Engineer: The surface our antibody Fv covers is a patch of loops, helices and short stretches of strand on a bacterial plasmid stabilization system protein.

Target: MKYEFHPAALQEYAEAVEFFAQKDRHQDFIDIIESSIFRVISAPERWPVVQGEIRRYLTPKFSYAILYRVFSDRVVIAAVMSCRRDPNYWQDRLES

Starting Fv: VH: QITLKESGPTLVKPTQTLTLTCTVSGFSLTDYQVHWIRQPPGKALEWLGVINEKGKTTYNAAFMSRLTITKDNSKNQVVLTMNNMDPVDTATYYCARSSVFDADFEYWGQGTLVTVSS VL: DIQMTQSPSSLSASVGDRVTITCKASQDIGVVLAWYQQKPGKAPKLLIYDADIRATGVPDRFSGSGYGTDFTFTISSLQPEDIATYFCQQSLNPPRTFGQGTKLEIK

Predicted starting complex, target first:
Amino acid sequence: MKYEFHPAALQEYAEAVEFFAQKDRHQDFIDIIESSIFRVISAPERWPVVQGEIRRYLTPKFSYAILYRVFSDRVVIAAVMSCRRDPNYWQDRLES
Amino acid sequence: QITLKESGPTLVKPTQTLTLTCTVSGFSLTDYQVHWIRQPPGKALEWLGVINEKGKTTYNAAFMSRLTITKDNSKNQVVLTMNNMDPVDTATYYCARSSVFDADFEYWGQGTLVTVSS
Amino acid sequence: DIQMTQSPSSLSASVGDRVTITCKASQDIGVVLAWYQQKPGKAPKLLIYDADIRATGVPDRFSGSGYGTDFTFTISSLQPEDIATYFCQQSLNPPRTFGQGTKLEIK
């Protein structure tokens, strides 16, 4: 299945990569996020709905969450965020 | 370098409102989240709530009816207000910082003991 | 709320011993688990985050492991300065919740 990022999700992914680059962990972080997106698009309805039509995949490392919405022809990545962020952080993105 | 410090009254009477101020240094409140956490004597820590970098709050449901967290980014202050204090609210109150990227509560204030007694 | 249950509640061990403390979450929290050390009268100190990552400046004798609901904290060789209460904390869902603690003493 095809996928795309909400613009804010892409921006925060880029910021997280930059942060982890300062700790020399950015390649491991990218590998985890990309493999997680692959698992999501391979079985989009496997992971739990957490609000409305938004589902949450928890990454196996880094304590990150992939928040996403499933459409008939694609998956939209709504957030790539640390689980430590306040849950109100991404909810404005649901207004589409 | 990075510091948080709680200030406010150490003794409060039942039914009164507690106001505590967390003064931060070495980082901007526009970049980090600040939490309030308390520890009753001899008991587990209890998370009260958080104010995020954008000023949005999330509260522990057990306290949300009497809890308000606010901040002033220019003064480097985060304020906890807790109404209708009771002797069971006697605890050491901490403010703590969390990153938006990785580690949780790496930086804590020293804590302030608040006693609720007649 | 996600409940965090630690075992044991207290523990006595000798200098040089391997110490193991466990933490069980009431729900799957992935790896979103931290371990803290708290000495009397002091704020907690972060030791481990993301289940197995040592915080900056934390000695190699401290380690963590686990995934999902079952987590383990280990001190490979107990030192005298390790006398403290240790507790876990989850950050997956608010309210963030803490284990009740394990009081560690030297025999």
């Amino acid at each position: 299945m095809k996928y795309e990022f909400h613009p804010a999700a892409l921006q925060e992914y880029a910021e997280a990569v930059e942060f982890f680059a300062q700790k020399d962990r950015h390649q491991d972080f990218i590998d985890i996020i990309e493999s997680s997106i692959f698992r999501v698009i391979s079985a989009p309805e496997r992971w739990p709905v957490v609000q409305g039509e938004i589902r949450r995949y928890l990454t196996p490392k880094f304590s990150y969450a992939i928040l996403y919405r499933v459409f008939s022809d694609r998956v939209v990545i709504a957030a790539v965020m640390s689980c430590r962020r306040d849950p109100n952080y991404w909810q404005d993105r649901l207004e589409s | 370098q990075i510091t948080l410090k709680e200030s406010g009254p150490t003794l409060v009477k039942p039914t009164q409102t507690l106001t505590l101020t967390c003064t931060v240094s070495g980082f901007s409140l526009t970049d980090y989240q600040v939490h309030w956490i308390r520890q009753p004597p001899g008991k587990a820590l209890e998370w009260l709530g958080v104010i995020n970098e954008k000023g949005k709050t999330t509260y522990n449901a057990a306290f949300m009816s009497r809890l308000t967290i606010t901040k002033d980014n220019s003064k480097n202050q985060v304020v906890l207000t807790m109404n209708n204090m009771d002797p069971v609210d006697t605890a050491t109150y901490y403010c703590a910082r969390s990153s938006v990227f990785d580690a949780d509560f790496e930086y804590w204030g020293q804590g302030t003991l608040v006693t609720v007694s007649s | 709320d996600i409940q965090m249950t630690q075992s044991p509640s207290s523990l006595s061990a000798s200098v040089g011993d391997r110490v193991t403390i466990t933490c069980k979450a009431s729900q799957d929290i992935g790896v979103v688990l931290a371990w803290y050390q708290q000495k009397p009268g002091k704020a907690p100190k972060l030791l481990i985050y993301d289940a197995d990552i040592r915080a900056t400046g934390v000695p190699d004798r401290f380690s963590g492991s686990g995934y999902g609901t079952d987590f383990t904290f280990t001190i490979s060789s107990l030192q005298p300065e390790d006398i403290a209460t240790y507790f876990c904390q989850q950050s997956l869902n608010p309210p963030r919740t803490f284990g009740q603690g394990t009081k560690l003493e030297i025999k």

Analyst: The structures and all effects on binding are a prediction model's presumably reasonable guesses, not measurements. Numbering is sequential along each chain. Binder residues are marked heavy or light; all others are the target's.

Engineer: Trial 1 makes the substitutions heavy Q33Y and light V32Y. What happens?

Analyst: It is predicted to bind much more weakly than the start. Heavy Q33 hydrogen-bonds to the backbone of R84 and D86, while light V32 rests against S63 and C83. The rings may crowd these sites, but no reliable pose emerges to show it.

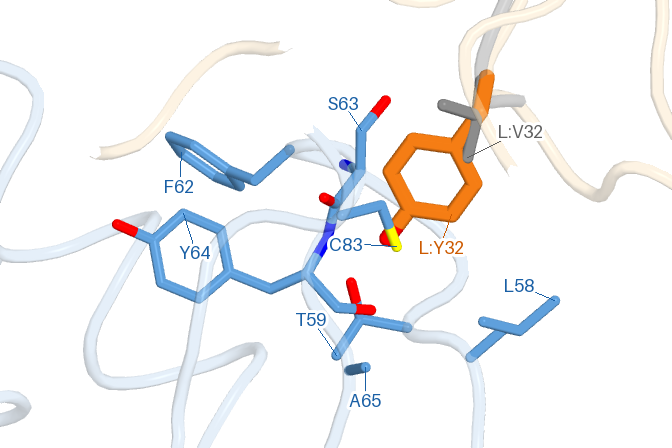
Light V32Y overlaid on the earlier pose near S63 and C83, with the old side chain gray, the new orange and target residues blue. Only one of the repeated predictions is pictured each time, with dashes for its possible hydrogen bonds; the description keeps to bonds found in a majority of the models.

Engineer: What about heavy V100Y with heavy D104Q?

Analyst: Much weaker binding is predicted. These CDR-H3 positions originally lie against R85 and R84, respectively. Removing negative charge beside arginines may hurt, though the variant's placement is uncertain.

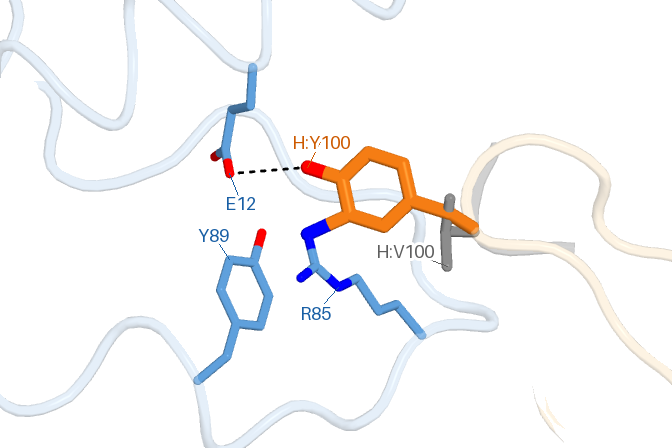
Heavy V100Y near E12, R85 and Y89.

Engineer: And heavy S98I with light I53Y?

Analyst: This pair is predicted to bind more tightly and becomes the current lead. Heavy S98 has no lasting contact, whereas isoleucine meets R84 and R85. Light I53 only grazes R25, while tyrosine settles against it. Arginine's long side chain offers packing surface as well as charge, so either substitution could help.

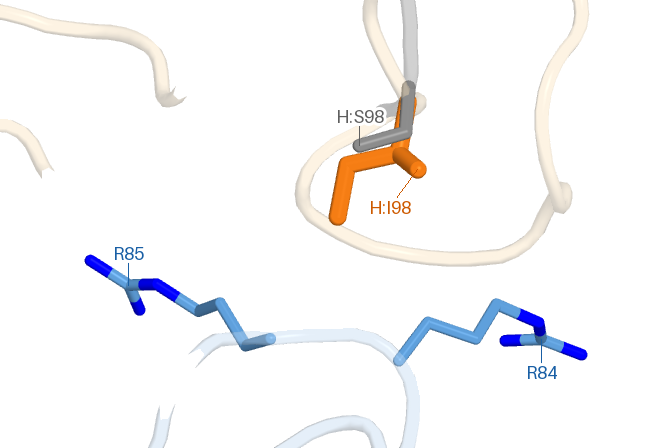
Heavy S98I beside R84 and R85.

Engineer: Trial 4 adds heavy Q33W and heavy E53Y to that lead.

Analyst: It is expected to bind much more weakly. The glutamine bonding to D86's backbone and the glutamate pairing with R85 both give way to aromatics. No dependable pose shows where those go.

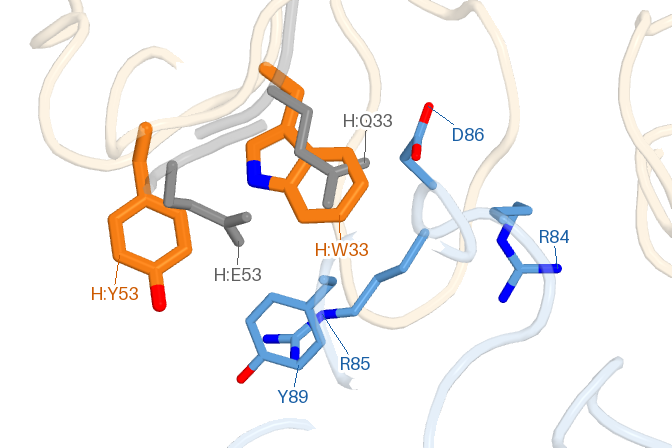
Heavy Q33W and heavy E53Y around R84, R85 and D86.

Engineer: How do heavy E53L and heavy A103L fare?

Analyst: The prediction is much weaker binding. Leucine cannot replace heavy E53's salt bridge to R85, and heavy A103, which skims R84, may have little room to grow. The complex is too uncertain to say more.

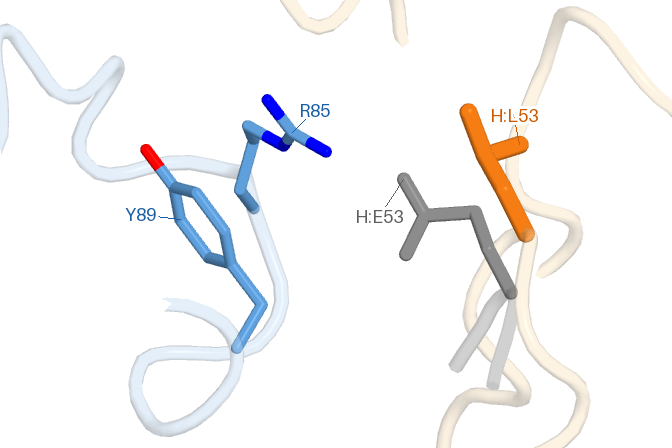
Heavy E53L near R85 and Y89.

Engineer: Suppose heavy E53G comes with heavy F105E.

Analyst: That variant is predicted to bind more weakly. Glycine gives up the R85 salt bridge, and heavy position 105, previously without stable contact, only brushes F19. That seems a poor exchange.

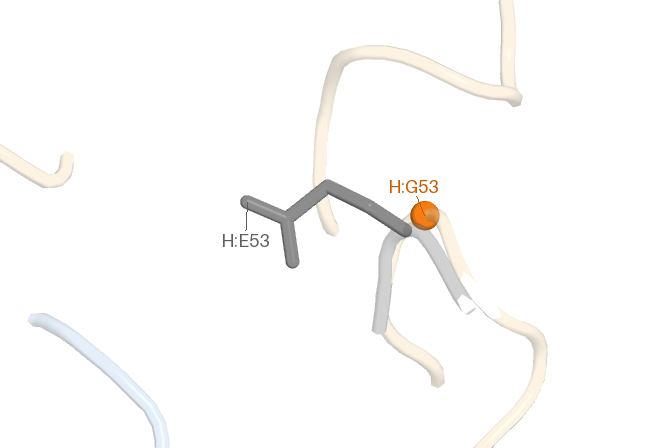
Heavy E53G, with the old binder overlaid on the new pose.

Engineer: Trial 7 pairs heavy Q33L with heavy F101M.

Analyst: Predicted binding weakens. Leucine lacks the polar group that bonds to D86's backbone. Methionine keeps the ring's contacts with A16 and F19, but loses E15 and the backbone hydrogen bond to Y64.

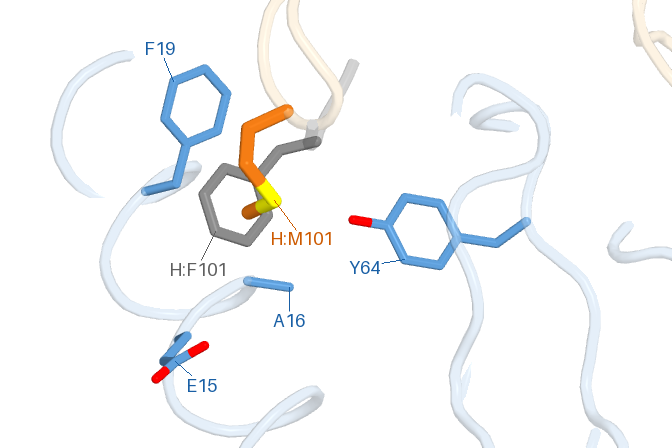
Heavy F101M among E15, A16, F19 and Y64.

Engineer: What do light T56V and light L92G do?

Analyst: The Fv is modelled as binding more weakly. Light T56's faint contact with K23 disappears, as does light L92's packing against L58. Losing that hydrophobic contact is the likelier cause, though it isn't isolated.

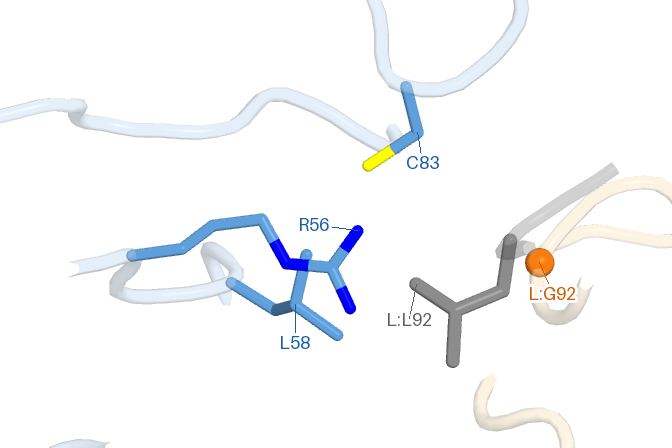
Light L92G near R56, L58 and C83.

Engineer: And heavy S99I with light Y53F?

Analyst: Binding is predicted to be much weaker. Isoleucine engages F19 more fully than serine, and phenylalanine still meets R25, but heavy I98 loses R85. These contacts don't explain so large a drop.

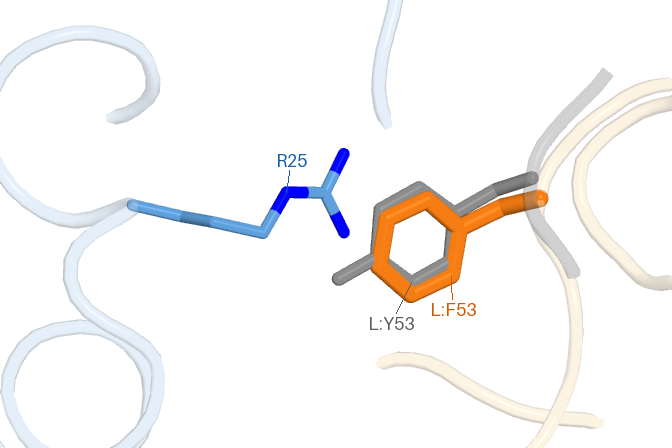
Light Y53F beside R25.

Engineer: Trial 10 combines heavy N52H and heavy D104Q.

Analyst: It is predicted to bind far more weakly. In the current lead, heavy N52 hydrogen-bonds to D86 and heavy D104 forms a salt bridge with R84. Neutral glutamine cannot supply that charge pair, and the variant has no trustworthy placement.

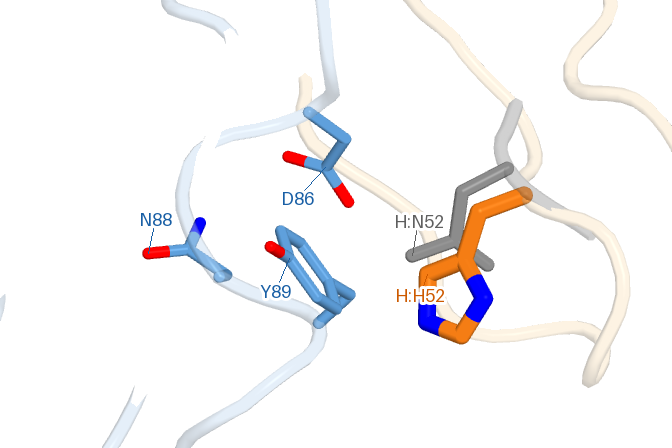
Heavy N52H near D86, N88 and Y89.

Engineer: How about light V32I with light Y53W?

Analyst: Much weaker binding is expected. Isoleucine retains S63 and C83, but tryptophan loses tyrosine's hold on R25, and light D50 slips off F62. The larger ring may fit CDR-L2's site poorly.

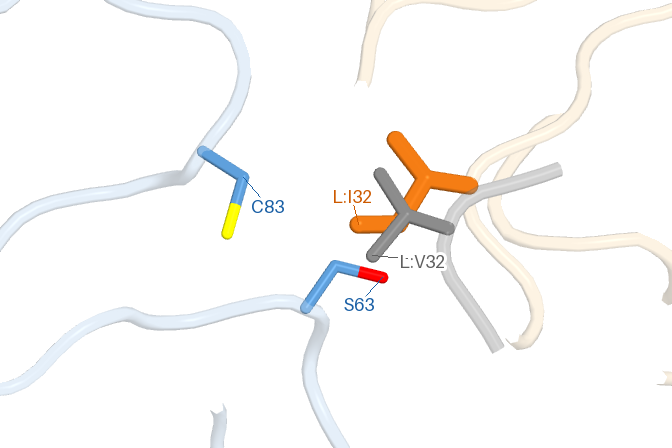
Light V32I beside S63 and C83.

Engineer: What comes of heavy T57I with light R96W?

Analyst: Tighter binding is predicted, so both join the current lead. Heavy position 57 goes from grazing N88 to a backbone hydrogen bond with it. Tryptophan trades a hydrogen bond to R84's backbone for packing against that residue, plausibly also easing repulsion between positive charges. Heavy K56 gains a salt bridge to D92.

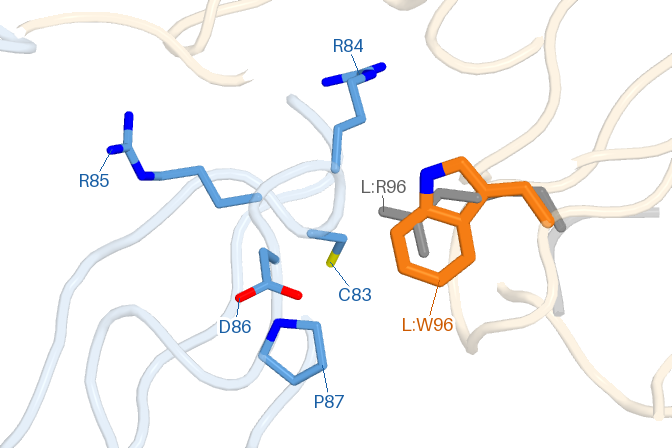
Light R96W alongside the target stretch from C83 to P87.

Engineer: Trial 13 brings heavy Q33E and heavy F101Y.

Analyst: This design is predicted to bind more tightly, and both substitutions carry forward. Glutamate, nearly glutamine's shape, keeps the D86 backbone bond and adds a salt bridge to R85. Tyrosine repeats phenylalanine's contacts. That points toward the new charge, without proving it.

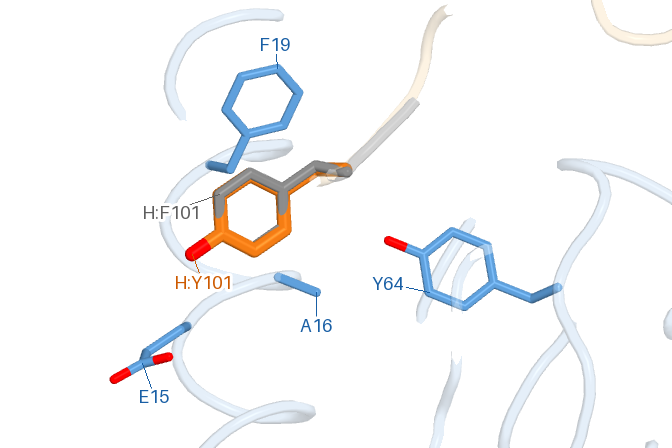
Heavy F101Y among E15, A16, F19 and Y64.

Engineer: And heavy T58V with light S91D?

Analyst: Together they weaken predicted binding. Valine touches P87 and N88 but lacks threonine's hydroxyl, losing hydrogen bonds to D86 and N88. Aspartate lies against R84 as serine does, with no salt bridge to compensate.

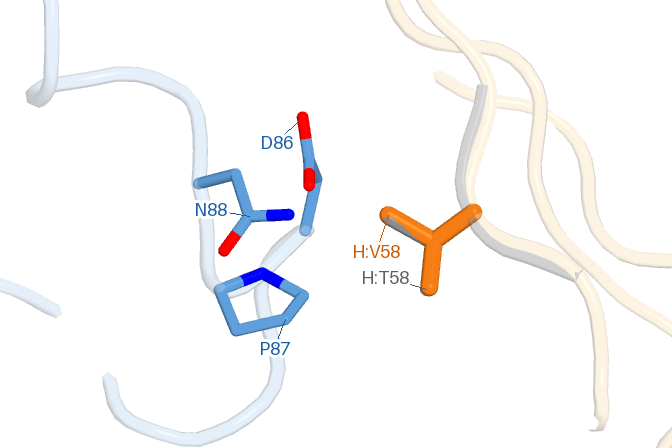
Heavy T58V near D86, P87 and N88.

Engineer: What about heavy Y101L with heavy D102Q?

Analyst: The result is predicted to bind much more weakly. Leucine loses the ring's E15 contact and the backbone bond to Y64. Glutamine keeps only F19, giving up F20, the K23 salt bridge and a backbone bond to R84.

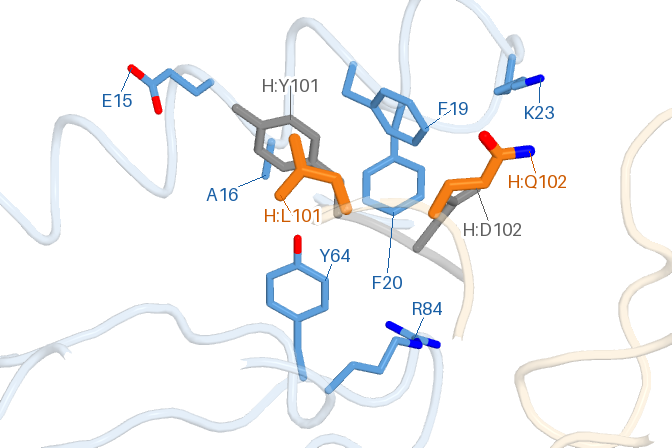
Heavy Y101L and heavy D102Q with E15, F19, K23, Y64 and R84.

Engineer: Trial 16 uses heavy D102E and light V32Y.

Analyst: Computed binding is much weaker. Yet both gain contacts: glutamate adds a salt bridge to R25, and tyrosine reaches L58 and the backbone of T59 and Y64. Meanwhile heavy K56 and heavy I57 lose N88, and heavy V100 loses R85. Perhaps the larger side chains shift the whole fit.

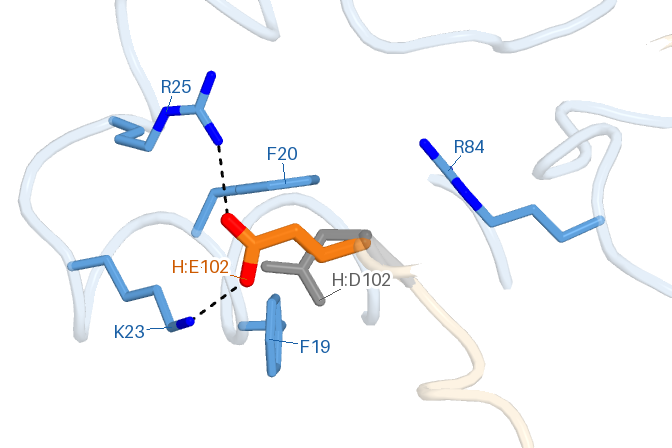
Heavy D102E among F19, F20, K23, R25 and R84.

Engineer: How do heavy A103Q and heavy D104Y fare?

Analyst: The variant is expected to bind far more weakly. The alanine skimming R84 grows, and the aspartate pairing with R84 is gone. Bulk or lost charge could be responsible; no credible pose distinguishes them.

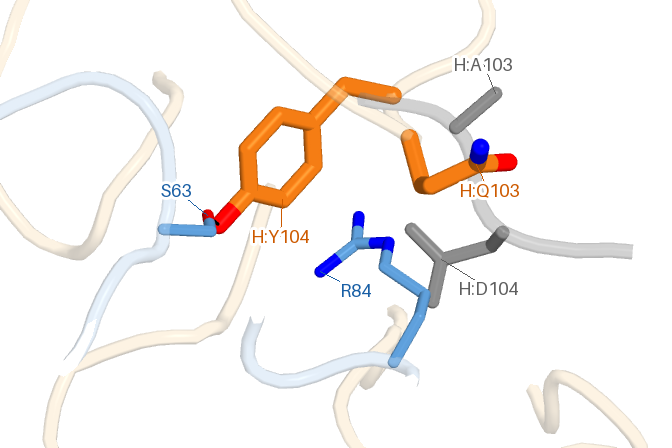
Heavy A103Q and heavy D104Y near S63 and R84.

Engineer: Which design comes out best?

Analyst: The one from trial 13, predicted to bind much more tightly than the start. It carries heavy Q33E, T57I, S98I and F101Y, plus light I53Y and R96W.

Final Fv: VH: QITLKESGPTLVKPTQTLTLTCTVSGFSLTDYEVHWIRQPPGKALEWLGVINEKGKITYNAAFMSRLTITKDNSKNQVVLTMNNMDPVDTATYYCARISVYDADFEYWGQGTLVTVSS VL: DIQMTQSPSSLSASVGDRVTITCKASQDIGVVLAWYQQKPGKAPKLLIYDADYRATGVPDRFSGSGYGTDFTFTISSLQPEDIATYFCQQSLNPPWTFGQGTKLEIK

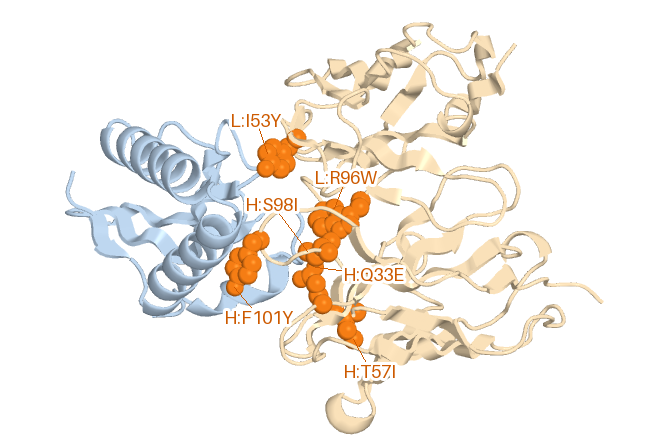
The final complex, with the target pale blue, the binder pale orange and substituted side chains as orange spheres.

Engineer: So what does this target want from a binder?

Analyst: The predictions favor surrounding R84 and R85 with acids and packing surface. Heavy E33 and E53 pair with the target's R85, heavy D104 and light D50 pair with R84, and heavy I98 and light W96 pack alongside. The neighboring D86 and N88 suit small hydrogen-bonding groups, as at heavy N52 and heavy T58.

Along the F19 helix, they favor an aromatic at heavy 101 and aspartate at heavy 102, with light Y53 against R25. Light V32 and light L92 provide compact hydrophobic contacts at C83 and L58.

They disfavor removing those heavy-chain acids, putting hydrophobic bulk at heavy 33, or enlarging light 32, even when contacts multiply. Since every trial changes two residues, each single-position preference remains an inference.